The target is DNA-directed RNA polymerase subunit beta from Nocardia, possibly a single domain of it.

Target sequence: MSVCDFYRRVCDLPAEVNPPHLGRITLRAGRVCGLMMPAFIGSEVKAWMHRAGQQTGPVLTHPRSQRWTFLTAPDLPEDIRLFAEMSRLSVSILRAGEIALPGPGQRPGLFRAWVHPPRDPYRPQGRLVVEAIRRCAAQHTRQRWAVKAPPPVPPQAGR

Starting antibody Fv, with each chain numbered sequentially: VH: QVQLVQSGAEVKKPGASVKVSCKASGYTLTNQAIQWVRQAPGQGLEWMGEIMSILGVTEYTENFKDRVTMTRDTSTSTVYMELSSLRSEDTAVYYCARLFPGRGYNNPFSVWGQGTLVTVSS VL: DIQMTQSPSSLSASVGDRVTITCGASENIRDYFNWYQQKPGKAPKLLIYGADKLADGVPSRFSGSGSGTDFTLTISSLQPEDFATYYCQNSLWFRYTFGQGTKVEIK

Predicted starting complex, target first:
């Protein structure tokens, strides 16, 4: 099985080799969307989602630009307020166009790599990733206003 | 009828390296990572890390990240685990294992290799 | 790291006995939890996945229960082939940790 076949058949990603002579693999955004953000924001979002019991799904890193892209379902509304909010946080919503995927014959760490590789068709809803972004942003605001950090809240029994 | 067949037992001196192979046979979909687990004599199981053979993506635990390297040969459906700077405490049986192909649930280790004994003695 | 603690470390039982082994997680892992059986000189074998689901070919005398932090493996009527070591495993977020094992011996 080729890497592109793995993305298509196992991960249900709309991937293709393009251009064929370079062996590059791209995903056409549409039924799969992306939320692209600075790596440091992505790292906090990942940590928050894990603590909240939410699976992140596939996460790309773009080493040259130091950005991460979370692959998501296409559930986010076309809403100017959402766009403006995400833009203020340096988050791009990728609804169309091509997203480059790691492929064979690429040098690791130079073009695209996986922070979390796809293993199956699972992708979180974009709204779950946006909520994580909002929670991380709110946490930073509280820390600036608060002289001390609050202690971690443990999971409650019986929830 | 998926099987994982590992390379044979090894005897090494402290400071050396060992490379254990794990070959998949039978029908193999390449969507699961190959796990590596070790078990010292009379002890429990310790997960070392994983490699996704199709992608070459690796994950190592903190205890091993500085000494372990996992690689693959996609043409032979074989993965390798190399452990360097061996100590006597590294004497153990090393297992490879494959995840259960499930949906929306955890991924238990459903198929195990037969194990490879690595003995580190001076 | 999520720590998994089994109880007891060993037990002695007779054929036909009901055997119960427990495993505690250091934090909530929901049902991302598995049980394995290992006989001397052999690789581990999956018994229970997702806390309570029998793996293929596992006899119905084995059952699992629990969620969150407290998990139980039960063998309703111990058979001669069930004398082995049993391991619990956390599998939350593709980070795997095992309990220390419970050895079930002939009384």
């Amino acid at each position: 099985m080729s890497v592109c076949d793995f993305y298509r058949r196992v991960c249900d990603l709309p991937a293709e080799v393009n251009p064929p002579h370079l062996g590059r693999i791209t995903l056409r955004a549409g039924r799969v969307c992306g939320l692209m953000m600075p790596a440091f924001i992505g790292s906090e979002v990942k940590a928050w989602m894990h603590r909240a019991g939410q699976q992140t799904g596939p996460v790309l890193t773009h080493p040259r630009s130091q950005r991460w892209t979370f692959l998501t379902a296409p559930d986010l509304p076309e809403d100017i307020r959402l766009f403006a909010e995400m833009s203020r946080l340096s988050v791009s919503i990728l609804r169309a166009g091509e997203i480059a995927l790691p492929g064979p014959g690429q040098r690791p760490g130079l073009f695209r790599a996986w922070v979390h590789p796809p293993r199956d068709p699972y992708r979180p809803q974009g709204r779950l990733v946006v909520e994580a972004i909002r929670r991380c942003a709110a946490q930073h605001t509280r820390q600036r206003w608060a002289v001390k950090a609050p202690p971690p809240v443990p999971p409650q029994a019986g929830r | 009828q998926v099987q994982l067949v590992q390379s044979g037992a090894e005897v090494k001196k402290p400071g050396a390296s060992v490379k254990v192979s794990c070959k998949a046979s039978g029908y193999t979909l390449t969507n699961q990572a190959i796990q590596w687990v070790r078990q010292a004599p009379g002890q429990g199981l310790e997960w070392m890390g994983e490699i996704m053979s199709i992608l070459g993506v690796t994950e190592y635990t903190e205890n091993f990240k500085d000494r372990v390297t996992m690689t693959r040969d996609t043409s032979t459906s074989t993965v390798y685990m190399e452990l360097s700077s061996l100590r006597s405490e590294d004497t153990a049986v090393y297992y490879c294992a494959r995840l259960f192909p499930g949906r929306g649930y955890n991924n238990p280790f459903s198929v195990w290799g037969q194990g490879t004994l690595v003995t580190v003695s001076s | 790291d999520i720590q998994m603690t089994q109880s007891p470390s060993s037990l002695s039982a007779s054929v036909g006995d009901r055997v119960t082994i427990t495993c505690g997680a250091s934090e909530n892992i929901r049902d991302y939890f598995n049980w394995y059986q290992q006989k001397p000189g052999k690789a581990p074998k999956l018994l229970i996945y997702g806390a309570d689901k029998l793996a293929d070919g596992v006899p119905s005398r084995f059952s699992g229960s629990g969620s969150g932090t407290d998990f139980t493996l039960t063998i309703s009527s111990l058979q001669p082939e069930d004398f082995a070591t049993y391991y619990c495993q956390n599998s939350l977020w593709f980070r795997y940790t095992f309990g220390q094992g419970t050895k079930v011996e002939i009384k």

All structures and binding effects described here are computed, and none has been tested by experiment.

The first variant changes heavy-chain Val57 to Glu in CDR-H2, where the valine rests against target Pro117. This edit is predicted to diminish binding, so the starting design remains the running best. Glutamate touches target Trp114 as well as Pro117, and heavy-chain Tyr105 gains contact with target Tyr122. Placing a charge against two largely nonpolar rings may cost more than these contacts repay.

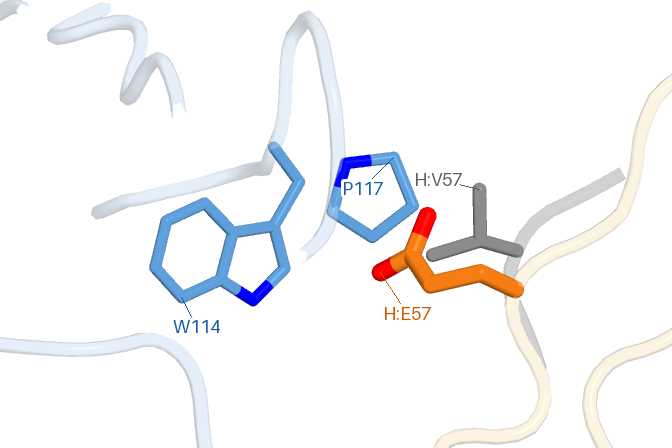
Heavy-chain Val57 to Glu beside target Trp114 and Pro117, with the old side chain gray, the new one orange and target residues blue. Each close-up shows one of several predicted models, with close polar atoms joined by dashes; the text counts only contacts that most of the models share.

Heavy-chain Thr28 to Asp alters a CDR-H1 residue that has no steady contact with the target. Predicted binding is essentially unchanged, and the edit is not kept. Aspartate finds no partner either, and light-chain Arg30 stops packing against target Gly53 at no evident cost.

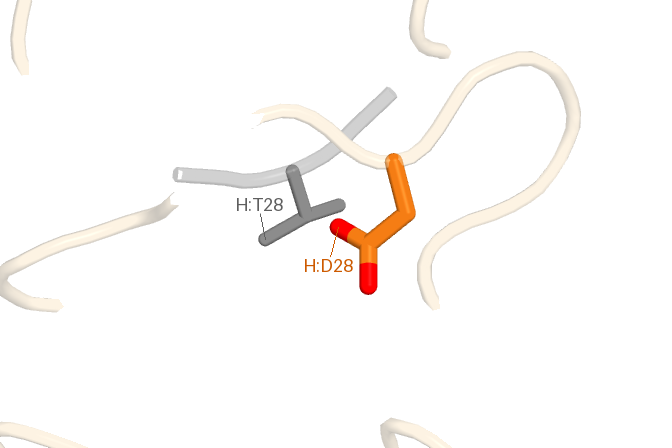
Heavy-chain Thr28 to Asp, with no target residue near enough to draw.

In CDR-H2, heavy-chain Leu55 lies against Phe6 and Tyr7 of a target helix. Changing Leu55 to Met is predicted to diminish binding sharply, and the leucine stays. The variant cannot be placed on the target with confidence. Since methionine is also hydrophobic, leucine's branched shape may be what suits these aromatic rings.

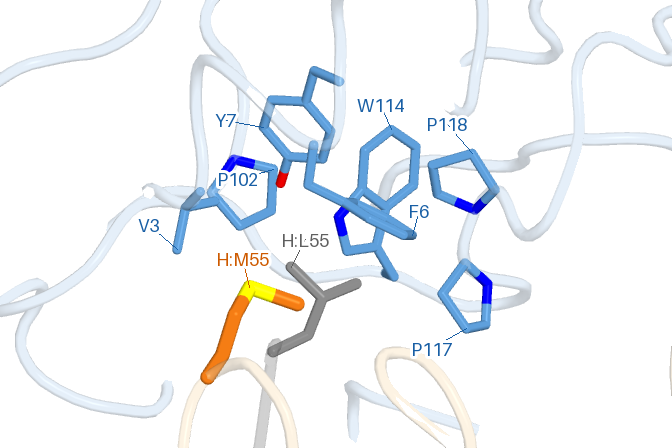
Heavy-chain Leu55 to Met, with target residues including Val3, Phe6, Tyr7 and Trp114.

Heavy-chain Asn31 to Ala trims a CDR-H1 side chain that touches target Phe6 and Val10. The modeled effect is negligible, leaving the running best as it was. Alanine keeps both contacts, which suggests that the asparagine's amide contributes little.

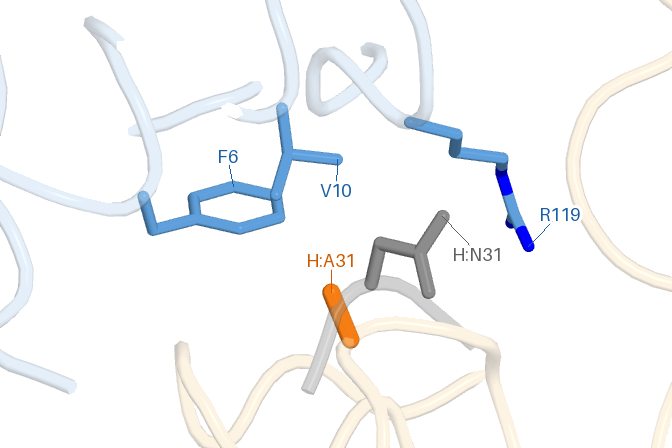
Heavy-chain Asn31 to Ala, with target Phe6, Val10 and Arg119.

Heavy-chain Leu55 to Glu puts a negative charge where leucine meets target Phe6 and Tyr7. The edit is predicted to diminish binding greatly and is discarded. No reliable binding pose emerges, plausibly because a carboxylate would have to shed water to occupy this nonpolar site.

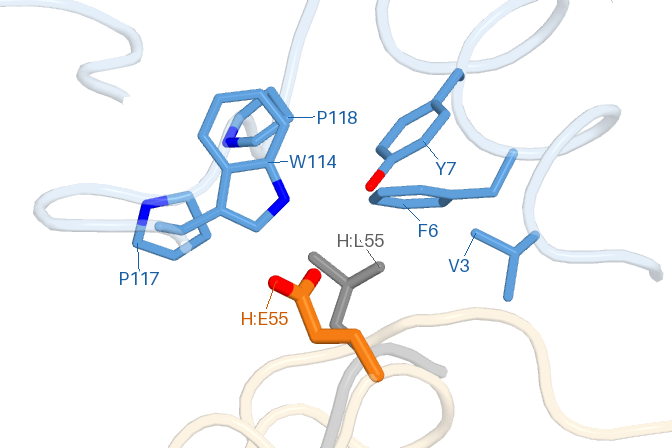
Heavy-chain Leu55 to Glu, overlaid on the earlier pose near target Phe6, Tyr7 and Trp114.

Heavy-chain Leu55 to His offers the same two target residues, Phe6 and Tyr7, a ring to pack against. A large loss of binding is predicted, so leucine is retained. The model settles on no convincing complex. Histidine is flat and polar, and probably cannot reproduce leucine's fit.

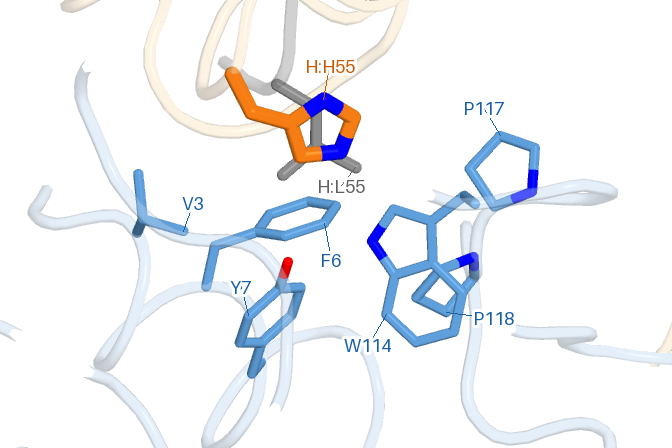
Heavy-chain Leu55 to His, with target residues including Phe6, Tyr7 and Pro117.

Heavy-chain Glu50, in CDR-H2, forms a salt bridge with target Arg119. The edit Glu50 to Asn is predicted to diminish binding severely and is set aside. The variant's position on the target becomes uncertain. Asparagine is shorter and neutral, so losing the charge pair is the likely cause.

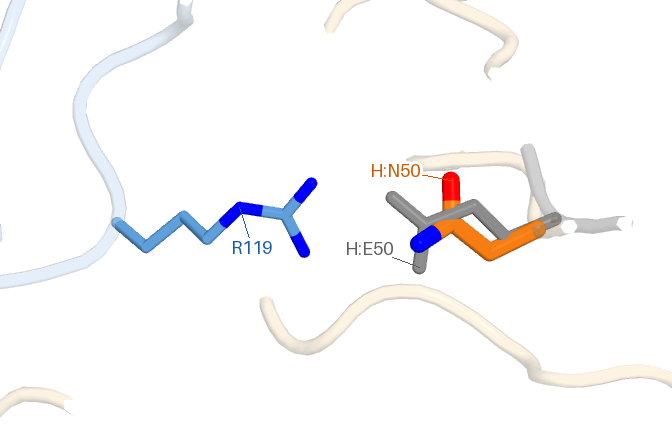
Heavy-chain Glu50 to Asn, with target Arg119.

Heavy-chain Leu55 to Pro replaces the side chain against target Phe6 and Tyr7 with a ring that constrains the backbone. Predicted binding falls steeply, and the running best stands. Again there is no dependable pose. Proline has less reach and may distort the loop. Taken together, the four replacements suggest that this site needs leucine's shape as well as its hydrophobicity.

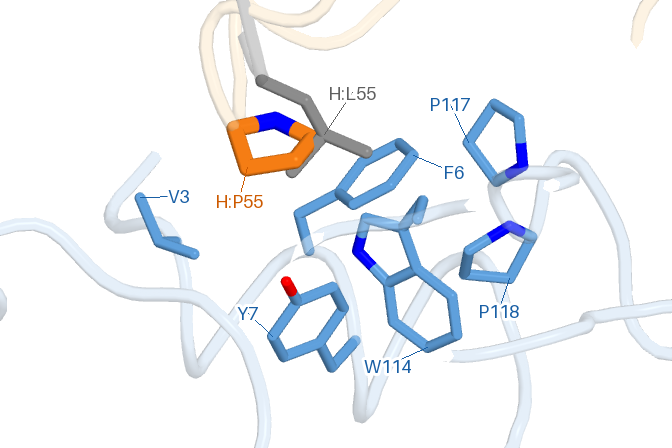
Heavy-chain Leu55 to Pro, with target residues including Val3, Phe6 and Tyr7.

Heavy-chain Met52 to Arg changes a CDR-H2 residue that contacts target Phe6, Pro117 and Arg119 at once. This variant is predicted to diminish binding substantially and is dropped. It yields no trustworthy complex. Arginine would bring a positive charge into a mostly nonpolar site, close to the like charge of target Arg119.

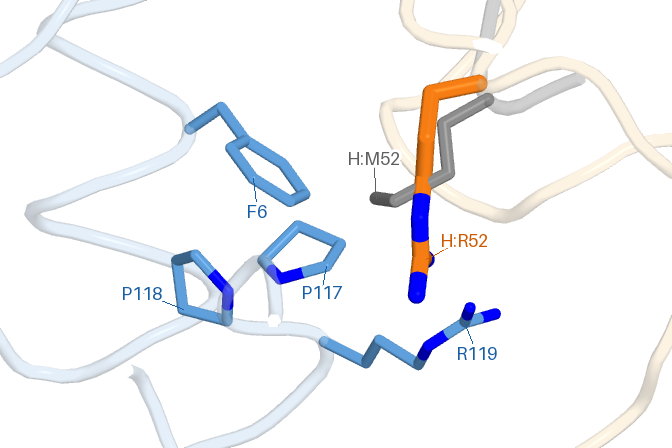
Heavy-chain Met52 to Arg, overlaid on the earlier pose with target Phe6, Pro117, Pro118 and Arg119.

Heavy-chain Asn31 to Thr places a branched, hydroxyl-bearing side chain at the contact with target Phe6 and Val10. Computed binding stays about level, so asparagine remains. Threonine keeps Phe6 and exchanges Val10 for target Met1, apparently an even trade.

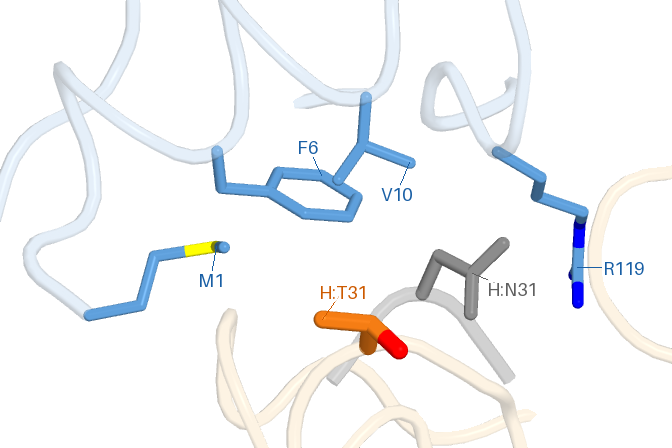
Heavy-chain Asn31 to Thr, with target Met1, Phe6, Val10 and Arg119.

Heavy-chain Asn31 to Val makes that same neighbor of target Phe6 and Val10 nonpolar and branched. No appreciable change in binding is predicted, and the edit is not adopted. Valine touches only Phe6. With alanine, threonine and valine all comparable to asparagine, the position seems tolerant of small side chains.

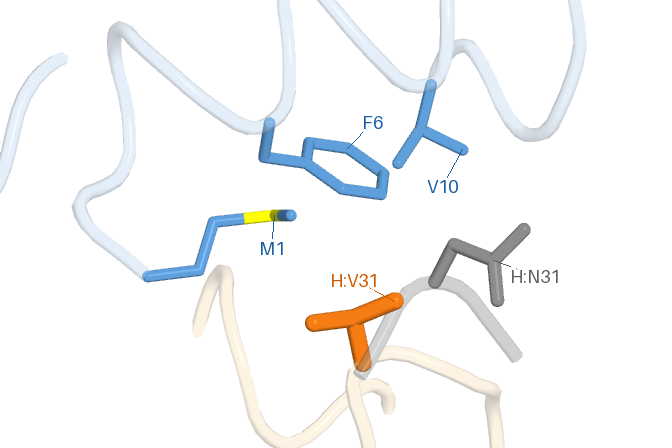
Heavy-chain Asn31 to Val near target Met1, Phe6 and Val10, with the old binder overlaid on the new pose.

Heavy-chain Leu29 to Arg alters a CDR-H1 residue that only grazes target Met1. Binding is predicted to remain much the same, and the starting design continues as the running best. Arginine makes no lasting contact. Elsewhere, heavy-chain Leu55 reaches target Val3 and the backbone of heavy-chain Gly104 hydrogen-bonds to target Asp120, without a net benefit.

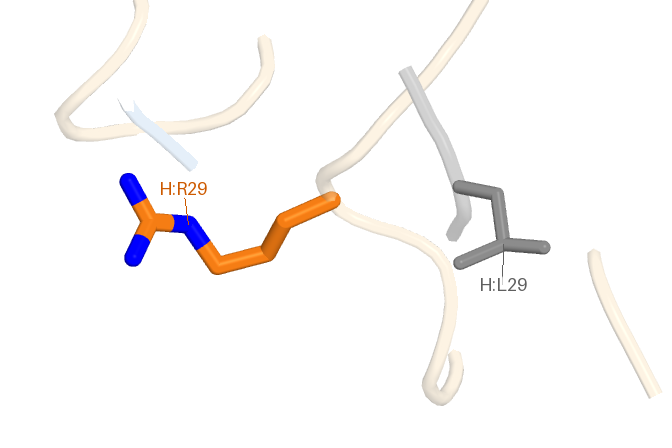
Heavy-chain Leu29 to Arg, with the old binder overlaid on the new pose and no target residue in drawing range.

In CDR-H3, heavy-chain Asn107 has no steady contact with the target. Changing Asn107 to Leu is predicted to boost binding, and this variant becomes the running best. Leucine makes no steady contact either, but heavy-chain Val57 now touches target Trp114, while heavy-chain Arg103 packs against target Asp120 and heavy-chain Gly104 bonds to it through its backbone. Light-chain Arg30 and Phe94 lose their packing against target Gly53 and Arg119, respectively. The effect may be indirect, through the shape of CDR-H3, though the contacts do not establish this.

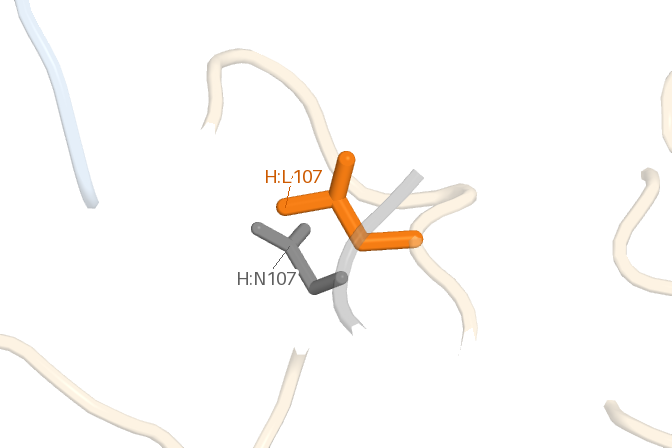
Heavy-chain Asn107 to Leu, with no target residue close enough to show.

With Leu107 in place, heavy-chain Tyr105 packs against target Gly57 and Arg119 and hydrogen-bonds to the backbone of target Pro117. Tyr105 to Gly removes this side chain entirely. The edit is predicted to boost binding and joins the running best. The binder shifts, and the glycine backbone forms hydrogen bonds with target Gln55 and Asp120. Heavy-chain Ile54 gains target Val3, heavy-chain Leu107 gains target Arg119, and light-chain Arg30 regains target Gly53. Meanwhile, heavy-chain Val57 leaves target Trp114 and Pro117, and heavy-chain Arg103 leaves target Asp120. Removing the bulky ring probably lets the loop settle closer, showing that even a well-connected side chain can stand in the way of a better fit.

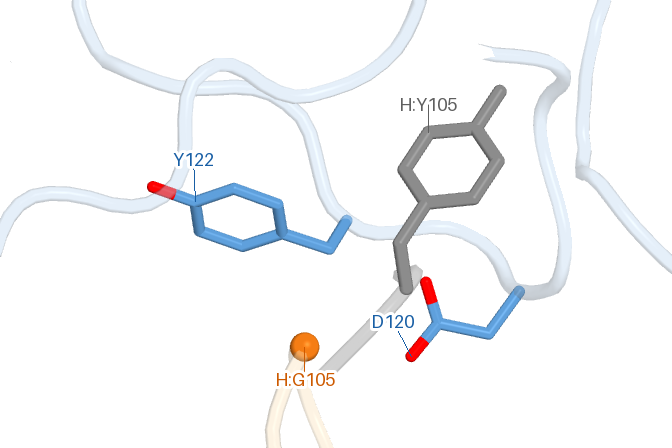
Heavy-chain Tyr105 to Gly near target Asp120 and Tyr122, with the old binder overlaid on the new pose.

Heavy-chain Ile54 to Val removes one carbon from a CDR-H2 residue that now rests on target Val3 and Phe6. Predicted binding holds steady, and isoleucine is kept. Valine preserves both contacts, so the extra carbon seems dispensable. Heavy-chain Leu55 picks up target Val3, while heavy-chain Met52 loses target Arg119.

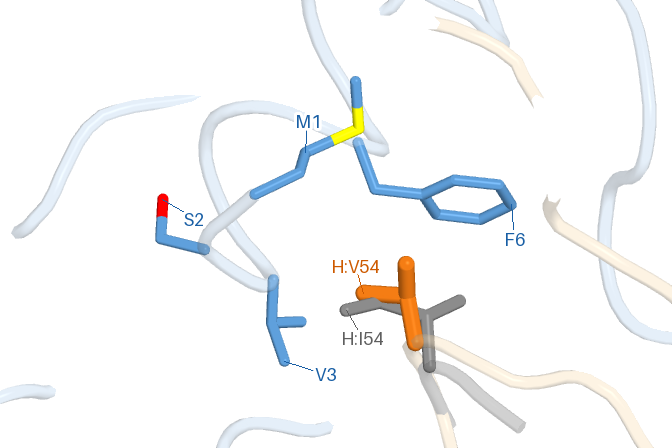
Heavy-chain Ile54 to Val, with target Met1, Ser2, Val3 and Phe6.

Heavy-chain Gly104 to Pro changes a CDR-H3 residue whose backbone hydrogen-bonds to target Asp120. This variant is predicted to boost binding and takes over as the running best. Proline gives up the hydrogen bond and packs against target Tyr122. Proline rings often sit well against aromatic faces, and the added rigidity may also help hold the loop in its bound shape.

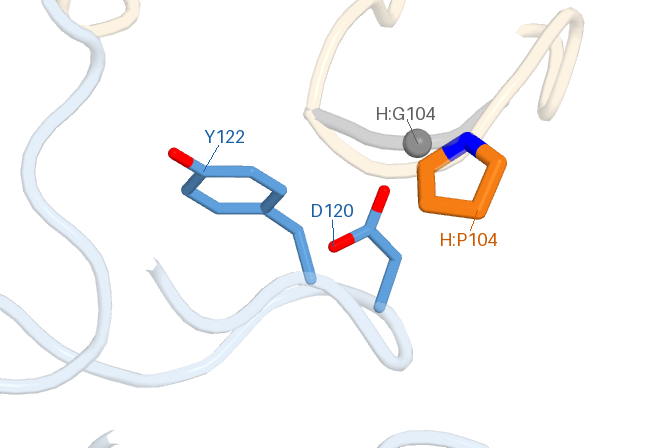
Heavy-chain Gly104 to Pro, with target Asp120 and Tyr122.

The best design overall carries heavy-chain Asn107 to Leu, Tyr105 to Gly and Gly104 to Pro. It has a confidently modeled interface and is predicted to bind far better than the starting design.

Final sequence: VH: QVQLVQSGAEVKKPGASVKVSCKASGYTLTNQAIQWVRQAPGQGLEWMGEIMSILGVTEYTENFKDRVTMTRDTSTSTVYMELSSLRSEDTAVYYCARLFPGRPGNLPFSVWGQGTLVTVSS VL: DIQMTQSPSSLSASVGDRVTITCGASENIRDYFNWYQQKPGKAPKLLIYGADKLADGVPSRFSGSGSGTDFTLTISSLQPEDFATYYCQNSLWFRYTFGQGTKVEIK

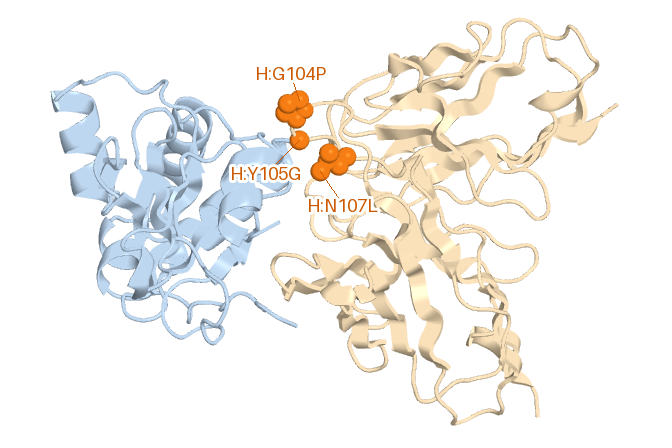
The final complex, with the target pale blue, the binder pale orange and the side chains that differ from the start as orange spheres.

For this target, the predictions favor nonpolar CDR-H2 side chains against Val3, Phe6, Tyr7 and Pro117: leucine specifically at heavy-chain 55, methionine at 52, and isoleucine or valine at 54. Beside them, heavy-chain Glu50 supplies the negative charge that pairs with target Arg119.

In heavy-chain CDR-H3, they favor Pro104 against target Tyr122, Gly105 with its backbone bonded to target Gln55 and Asp120, and Leu107, which in the final model packs against target Arg119 and Asp120. The light chain covers the target from Lys46 to Thr56, chiefly through Trp93 with help from Asn28, Arg30, Tyr32, Leu92 and Phe94, although no variant tests these residues.

Heavy-chain positions 28, 29 and 31 accept the changes tried but offer no predicted gain. The modeled results argue against replacing heavy-chain Leu55, neutralizing Glu50, putting arginine at 52 or glutamate at 57, and keeping a bulky tyrosine at 105 where the backbone can meet the target directly.